# Reading a nanobody interface with molybdopterin converting factor

The target is molybdopterin converting factor from Ignicoccus.

Target sequence: MKVKVRFYAYLREKIKEKDEFECDCKTAKELFEELLRRYPELQREREEYKDSGLELGVLINGRDWRHLGEIEGDEVKVSVFPPAAGG

Starting nanobody, numbered sequentially rather than by an antibody scheme: EVQLVESGGGLVQPGRSLTLSCAASGFTSDKDLFGWYRQAPGKQRELVAAIVDDSVWQADSVRGRFTISRDNAKNSIYLQMNSLRPEDTALYYCARFSYTFDASPYKTYWGQGTQVTVSS

Computed backbone of the complex, before any changes:
């Protein structure tokens, strides 16, 4: 599947990598893990907020990844936004 | 220039409901992300709910209790808060994050905040 990512807030400036990629992902969890691998800044954001219990905001095709199982379609849209006011 | 004005806060008892409103002035896009954030004393400002296009996101702590919505005709964002708990007590802010494809500096717009106090 082709993945297109929108980064919001300060993430837009921090993330320099290409905002699209190909993934052989079948589940939302697989896609989320691939996002963390391809965009290392997202993992840094998770580490920064882990003690506060805040969750990185991720929508996969308009659905919250935490409550989404399998992903369908040839093209997937992802929106990523920070869980706190960082900047 | 975009401005955001929150309203609807107040003092309520646990289990009650409130509706927060955020009036946006200026041009907005359906690609923009609008969020409700809250800040309790001594804590950082945290995202509670977000809307982009017609898709919504909620923090787990409010899932099933809070609903974000948008009325494009009124250029307004709402937060329906049901089953309120004392831990929901905070200053609630409306925020807008402009989406751009370029590597331009991000633009973040904040309202002044509206206080919600949930207490017996």
């Amino acid at each position: 599947m082709k993945v297109k990512v929108r980064f919001y807030a300060y993430l837009r400036e921090k993330i320099k990598e290409k905002d699209e990629f190909e993934c052989d992902c079948k589940t939302a969890k697989e896609l989320f893990e691939e996002l963390l691998r391809r965009y290392p800044e997202l993992q840094r954001e998770r580490e920064e907020y882990k003690d506060s219990g805040l969750e990185l905001g991720v929508l996969i095709n308009g659905r919250d990844w935490r409550h989404l199982g399998e992903i369908e379609g040839d093209e997937v849209k992802v929106s990523v936004f920070p869980p706190a006011a960082g900047g | 220039e975009v401005q955001l004005v929150e309203s609807g806060g107040g003092l309520v008892q646990p289990g009650r409901s409130l509706t927060l409103s955020c009036a946006a002035s200026g041009f907005t896009s359906d690609k923009d992300l609008f969020g409700w954030y809250r800040q309790a004393p001594g804590k950082q400002r945290e995202l509670v709910a977000a809307i982009v296009d017609d898709s919504v996101w909620q923090a787990d702590s409010v899932r099933g209790r809070f609903t974000i919505s948008r009325d494009n005709a009124k250029n307004s964002i709402y937060l329906q808060m049901n089953s309120l708990r004392p831990e929901d007590t905070a200053l609630y802010y409306c925020a807008r994050f402009s989406y751009t494809f370029d590597a331009s500096p991000y633009k973040t717009y904040w309202g002044q905040g509206t206080q919600v106090t949930v207490s017996s």

All structures and effects here come from a model's predictions of the interface, with nothing measured in the lab.

## CDR1 and CDR2

Step 1 changes the nanobody's T to I at position 28 and K to D at position 31, and predicted affinity rises. K31 holds a positive charge near target R6, whereas D31 forms a salt bridge with it and keeps the backbone hydrogen bond to target Y8. Position 28 has no steady contact either way, so the charge reversal is the likelier cause, though it is not tested alone. This variant becomes the reference, the best design so far, on which further steps build.

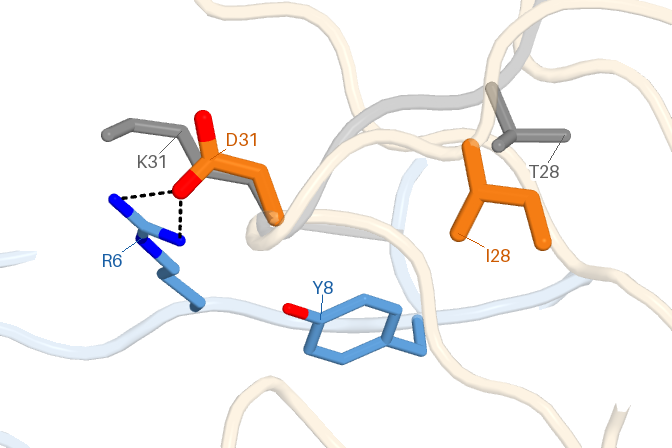
K to D at position 31 and T to I at position 28, with old side chains gray, new ones orange, and target R6 and Y8 blue. Only one of the repeated predictions is pictured each time, with dashes for its possible hydrogen bonds; only those that persist from model to model count as bonds in the text.

Step 2 substitutes S to Y at position 55 and Q to L at position 58, in CDR2. Predicted binding is much weaker. Position 55 still rests against target G62, and position 58 keeps its backbone hydrogen bond to target R66. Elsewhere, binder V52 leaves target Y8 and binder Y99 loses a hydrogen bond to target R12, but the contacts do not clearly explain so large a drop. Neither substitution is kept.

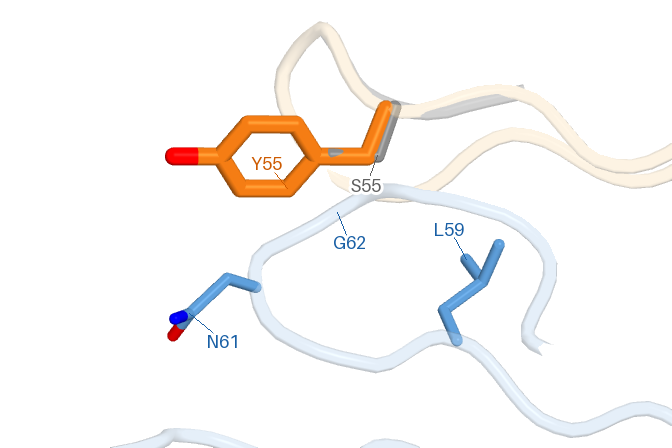
S to Y at position 55, with target L59, N61 and G62.

## CDR3 and CDR1 around target Y8 and R12

Step 3, Y to L at position 99, is predicted to weaken binding. Leucine still lies against target R6, Y8 and R12 but loses the hydrogen bond to R12. This CDR3 site may prefer tyrosine because an aromatic ring and a polar tip both suit neighboring arginines. Y99 stays.

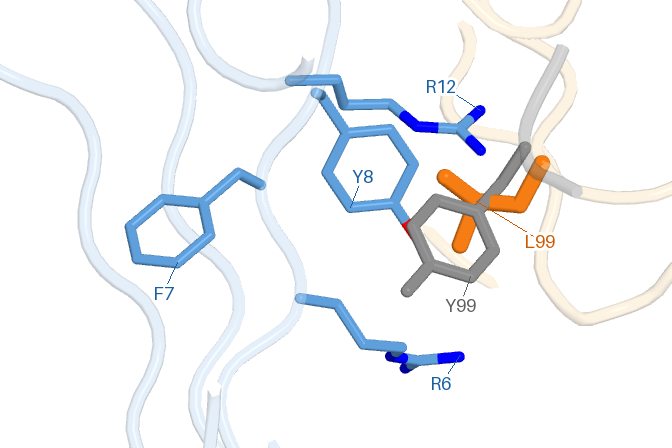
Y to L at position 99, with target R6, F7, Y8 and R12.

Step 4 pairs L to V at position 33 with Y to F at position 106, and predicted affinity falls sharply. The shorter valine still reaches target Y8 and F81, while position 106 trades target Y10 and E13 for R12. Binder D31 also loses its salt bridge and backbone hydrogen bond, suggesting that CDR1 sits differently. This step cannot separate the two substitutions, and both are dropped.

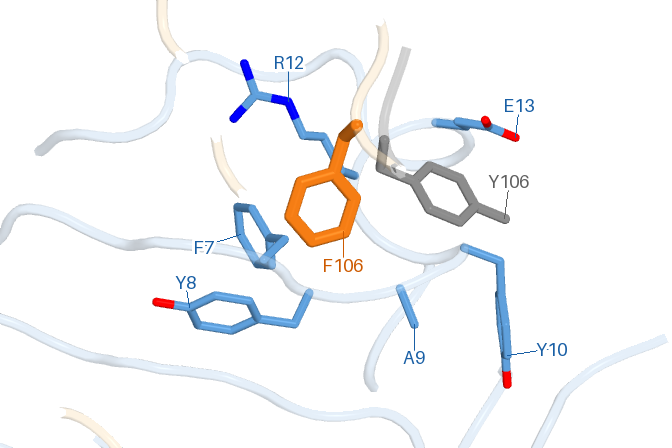
Y to F at position 106, with target A9, Y10, R12 and E13.

In step 5, S to M at position 104 leaves predicted binding about the same. Serine only grazes target R12 and methionine finds no steady partner, so the added hydrophobic surface apparently goes unused. The reference is unchanged.

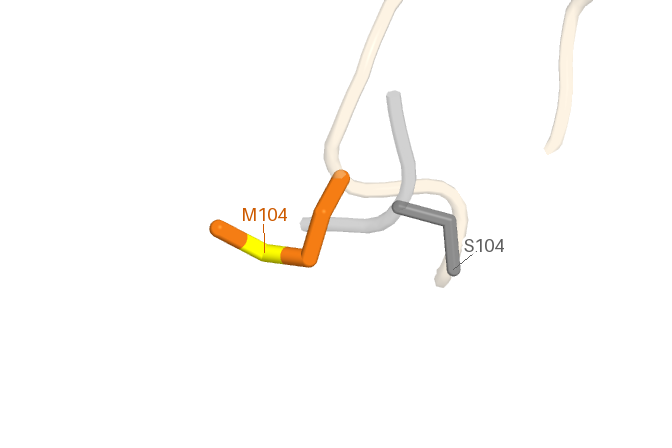
S to M at position 104, with no target residue near enough to draw.

Step 6 makes D to S at position 32 and F to Y at position 34, and the variant is predicted to bind better. Position 32 skims target Y8 before and after, position 34 has no steady contact, and binder Y99 and D102 actually lose hydrogen bonds to target R12. The contacts do not explain the gain, although an effect on CDR1's shape is possible. Both substitutions enter the reference.

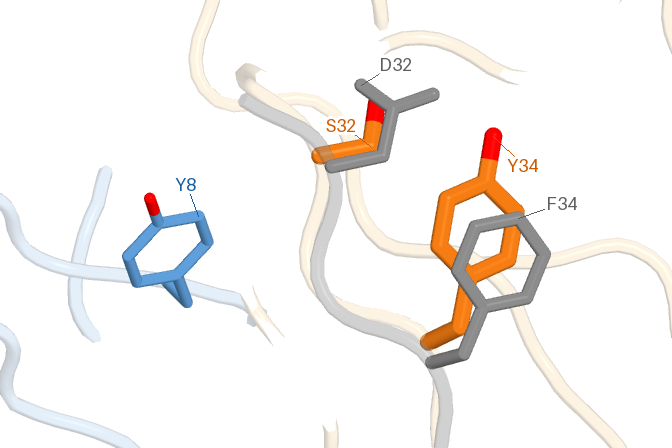
D to S at position 32 and F to Y at position 34, with target Y8.

## The surface around target Y8, L59 and F81

With D to F at position 31 and F to W at position 97, step 7 is predicted to bind worse. D31, now only lightly touching target R6 and Y8, gives way to a ring with no steady contact. Position 97 shifts from target A9 to Y8 and F81, while binder L33 loses target F81. Crowding by tryptophan or removal of the negative charge could be responsible. The reference stands.

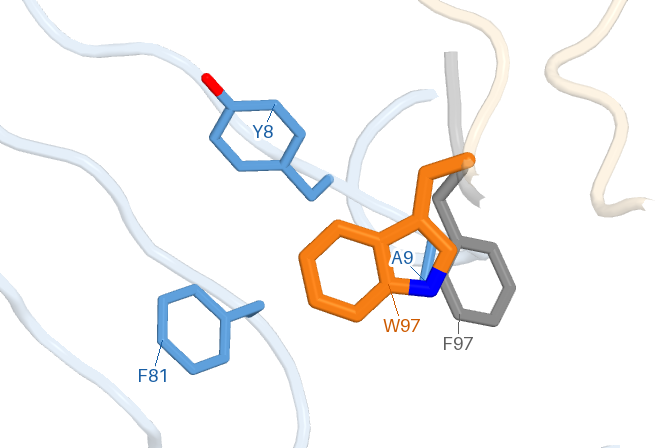
F to W at position 97, with target Y8, A9 and F81.

Step 8 tries L to A at position 33, and predicted binding is far weaker. Alanine still touches target Y8 and F81, but binder L47 and W57 both lose their contact with that phenylalanine. Leucine's bulk probably fills the space beside the two rings and supports the surrounding hydrophobic cluster. L33 is retained.

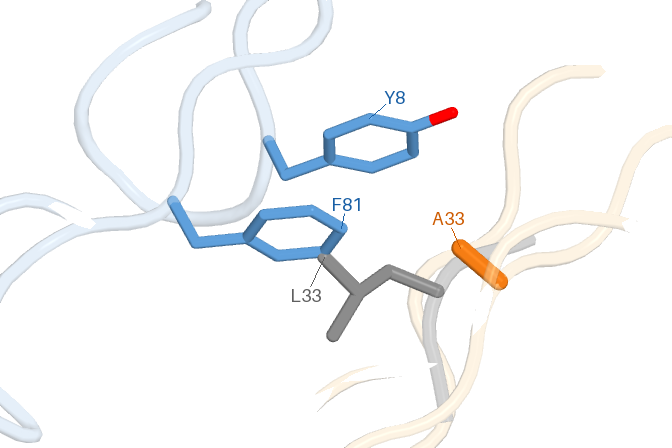
L to A at position 33, with target Y8 and F81.

Step 9, W to Y at position 57 in CDR2, is predicted to weaken binding greatly. Tyrosine keeps the contacts with target G57, L59, D64 and F81 and even adds a hydrogen bond to target R66. That bond apparently cannot make up for losing tryptophan's broad double ring, so W57 remains.

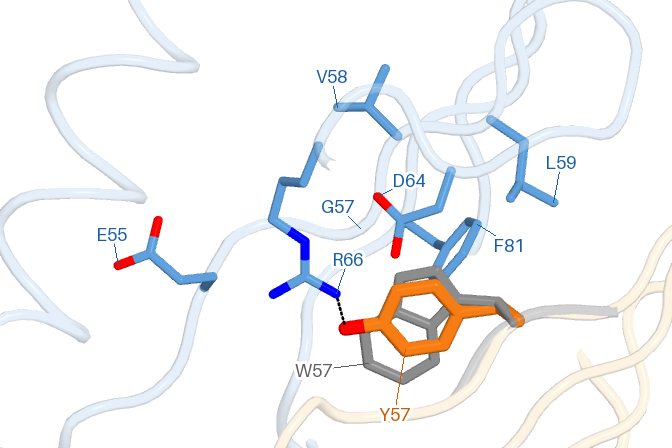
W to Y at position 57, with target G57, L59, D64, R66 and F81.

Step 10 combines V to A at position 52 with T to D at position 100. Predicted affinity falls steeply. Valine sits against target Y8, which alanine hardly reaches. Aspartate, like threonine, only brushes target R12, a reminder that nearby opposite charges need not form a salt bridge. Lost packing at position 52 is a plausible but unisolated cause, and the pair is set aside.

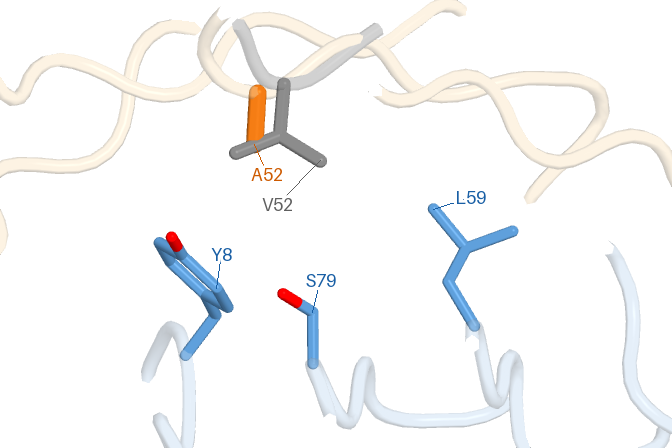
V to A at position 52, with target Y8, L59 and S79.

## The loops across the target's helix and strands

Step 11 makes Y to F at position 106 alone, and predicted affinity is essentially unchanged. Tyrosine lies against target A9, Y10 and E13, whereas phenylalanine holds no steady contact, so that packing seems to contribute little. This points toward position 33 in step 4, although the reference there differs. The substitution is not carried forward.

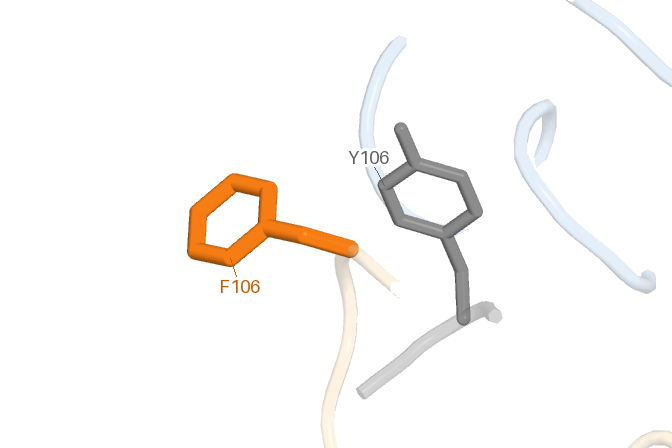
Y to F at position 106, with the old binder laid onto the new pose and no target residue near enough to draw.

In step 12, W to F at position 57 gives a variant predicted to bind much worse. Phenylalanine meets the same target residues, G57, L59, D64 and F81, while binder Y99 and Y106 lose target R12 and Y10 respectively. Smaller rings fare poorly with or without a hydroxyl, which suggests that tryptophan's size and shape matter. The reference keeps W57.

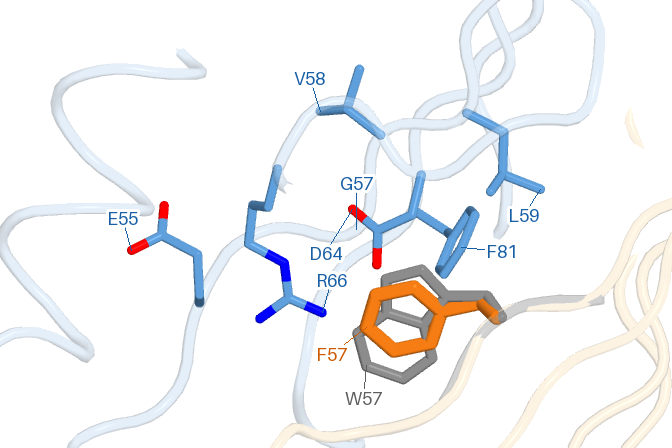
W to F at position 57, with target G57, L59, D64 and F81.

Step 13 joins W to Y at position 57 with Y to N at position 99, and predicted binding is far weaker. Y57 hydrogen-bonds to target R66 but loses target G57. N99 keeps target Y8 and a backbone hydrogen bond to target R12, yet no longer packs against either R6 or R12. Since position 57 alone causes a large drop in step 9, asparagine's share is unclear. Both are discarded.

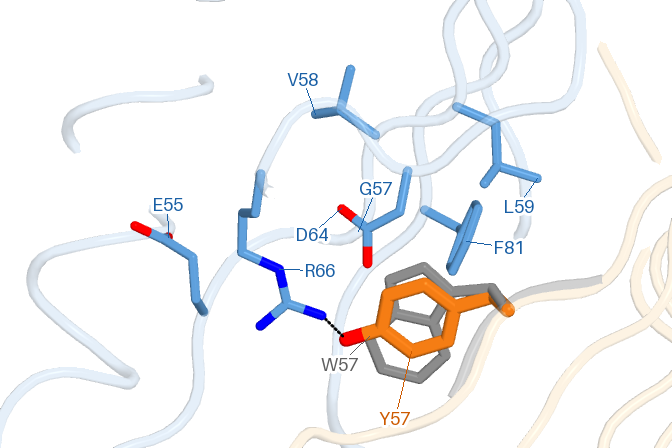
W to Y at position 57, with target L59, D64, R66 and F81.

Step 14 introduces L to P at position 33, and predicted affinity falls a long way. Proline still contacts target Y8 and F81, but binder L47 loses its packing against target F81 and P83. As with alanine, a compact side chain seems to unsettle the cluster, and proline may also strain the backbone. Leucine stays.

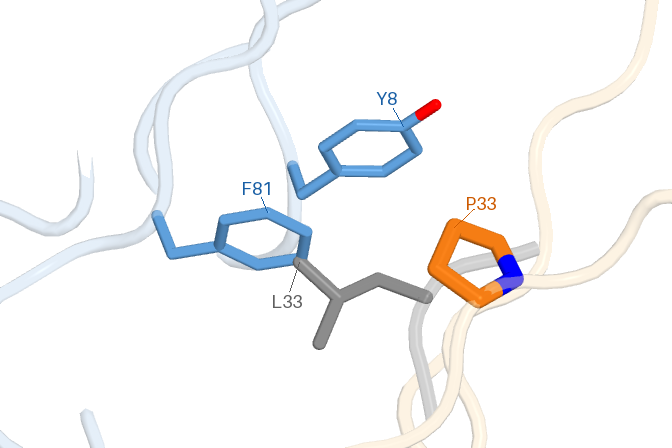
L to P at position 33, with target Y8 and F81.

Step 15, Y to E at position 99 with Y to T at position 106, is predicted to weaken binding. Glutamate gains a salt bridge to target R12 but gives up target R6 and Y8, while threonine loses target A9, Y10 and E13. The new charge pair seems not to repay the lost aromatic packing, and neither substitution is adopted.

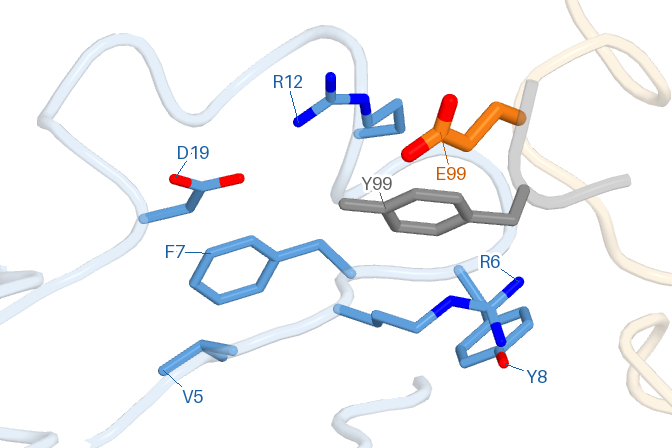
Y to E at position 99, with target R6, Y8 and R12.

Step 16 makes D to Y at position 31 and Y to F at position 106. The variant is predicted to bind far worse. Y31 makes a backbone hydrogen bond to target Y8 and F106 keeps target A9, Y10 and E13, so the contacts offer little explanation. Because the position 106 substitution is neutral alone, position 31 is implicated, perhaps through losing its negative charge near target R6. The reference holds.

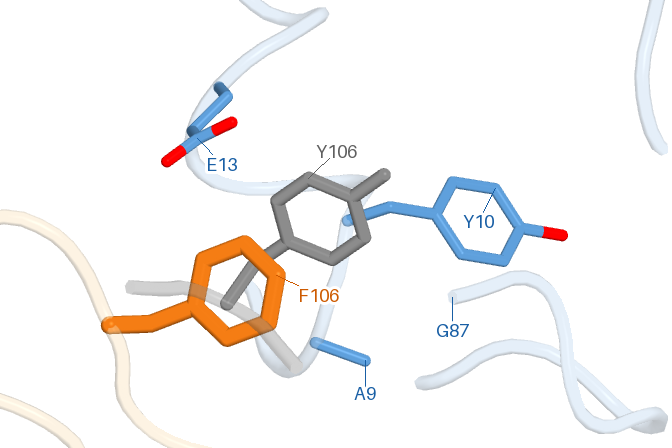
Y to F at position 106, with target A9, Y10 and E13.

Step 17, F to I at position 97, is predicted to strengthen binding. Both side chains touch target A9, but binder V52 now also reaches target L59 and F81, and binder F101 meets target R6. The smaller, branched residue may let its neighbors settle closer. It is carried forward.

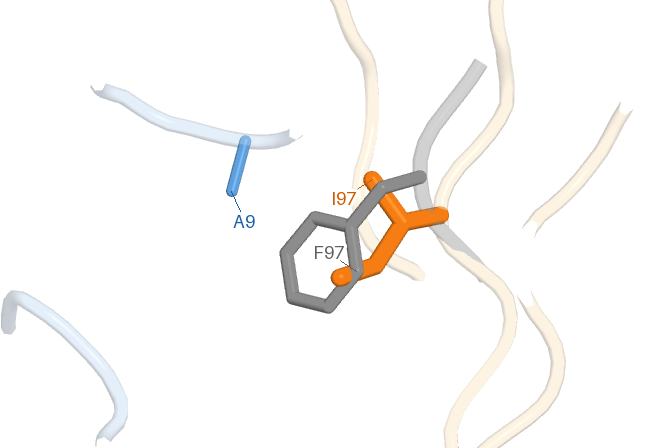
F to I at position 97, with target A9.

## The whole interface

The step 17 variant ranks highest, with predicted binding much stronger than the start's. It carries I28, D31, S32, Y34 and I97.

Final sequence: EVQLVESGGGLVQPGRSLTLSCAASGFISDDSLYGWYRQAPGKQRELVAAIVDDSVWQADSVRGRFTISRDNAKNSIYLQMNSLRPEDTALYYCARISYTFDASPYKTYWGQGTQVTVSS

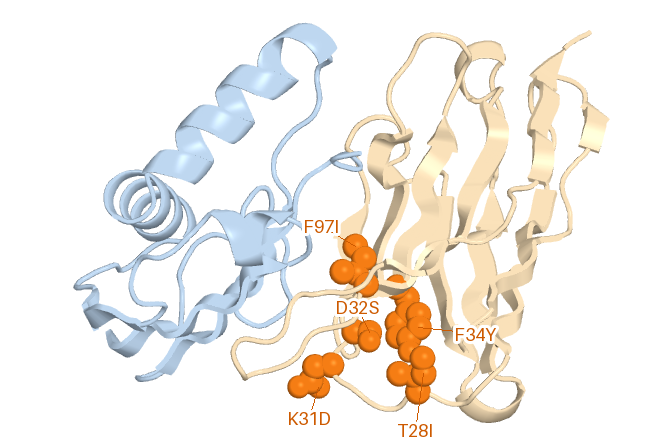
The final complex, with the target pale blue, the binder pale orange and side chains that differ from the start as orange spheres.

The predictions favor a well-filled hydrophobic cluster over target Y8, L59 and F81. The clearest preferences are leucine at binder position 33 and tryptophan at 57, probably supported by valine at 52. At position 97, isoleucine is preferred to phenylalanine. Near target R6 and R12, the favored binder residues are aspartate at 31 and tyrosine at 99. Serine at 32 and tyrosine at 34 are favored as a pair, for unclear reasons.

The framework also makes contacts, though no step tests them: binder R45 and L47 form backbone hydrogen bonds with target A85 and P83, and binder D60 forms a salt bridge with target R66. Binder positions 104 and 106 tolerate the single substitutions tried.

The predictions argue against shrinking positions 33 or 57 and, less directly, against a positive or aromatic residue at 31. They also disfavor giving up broad aromatic packing to gain a hydrogen bond or salt bridge.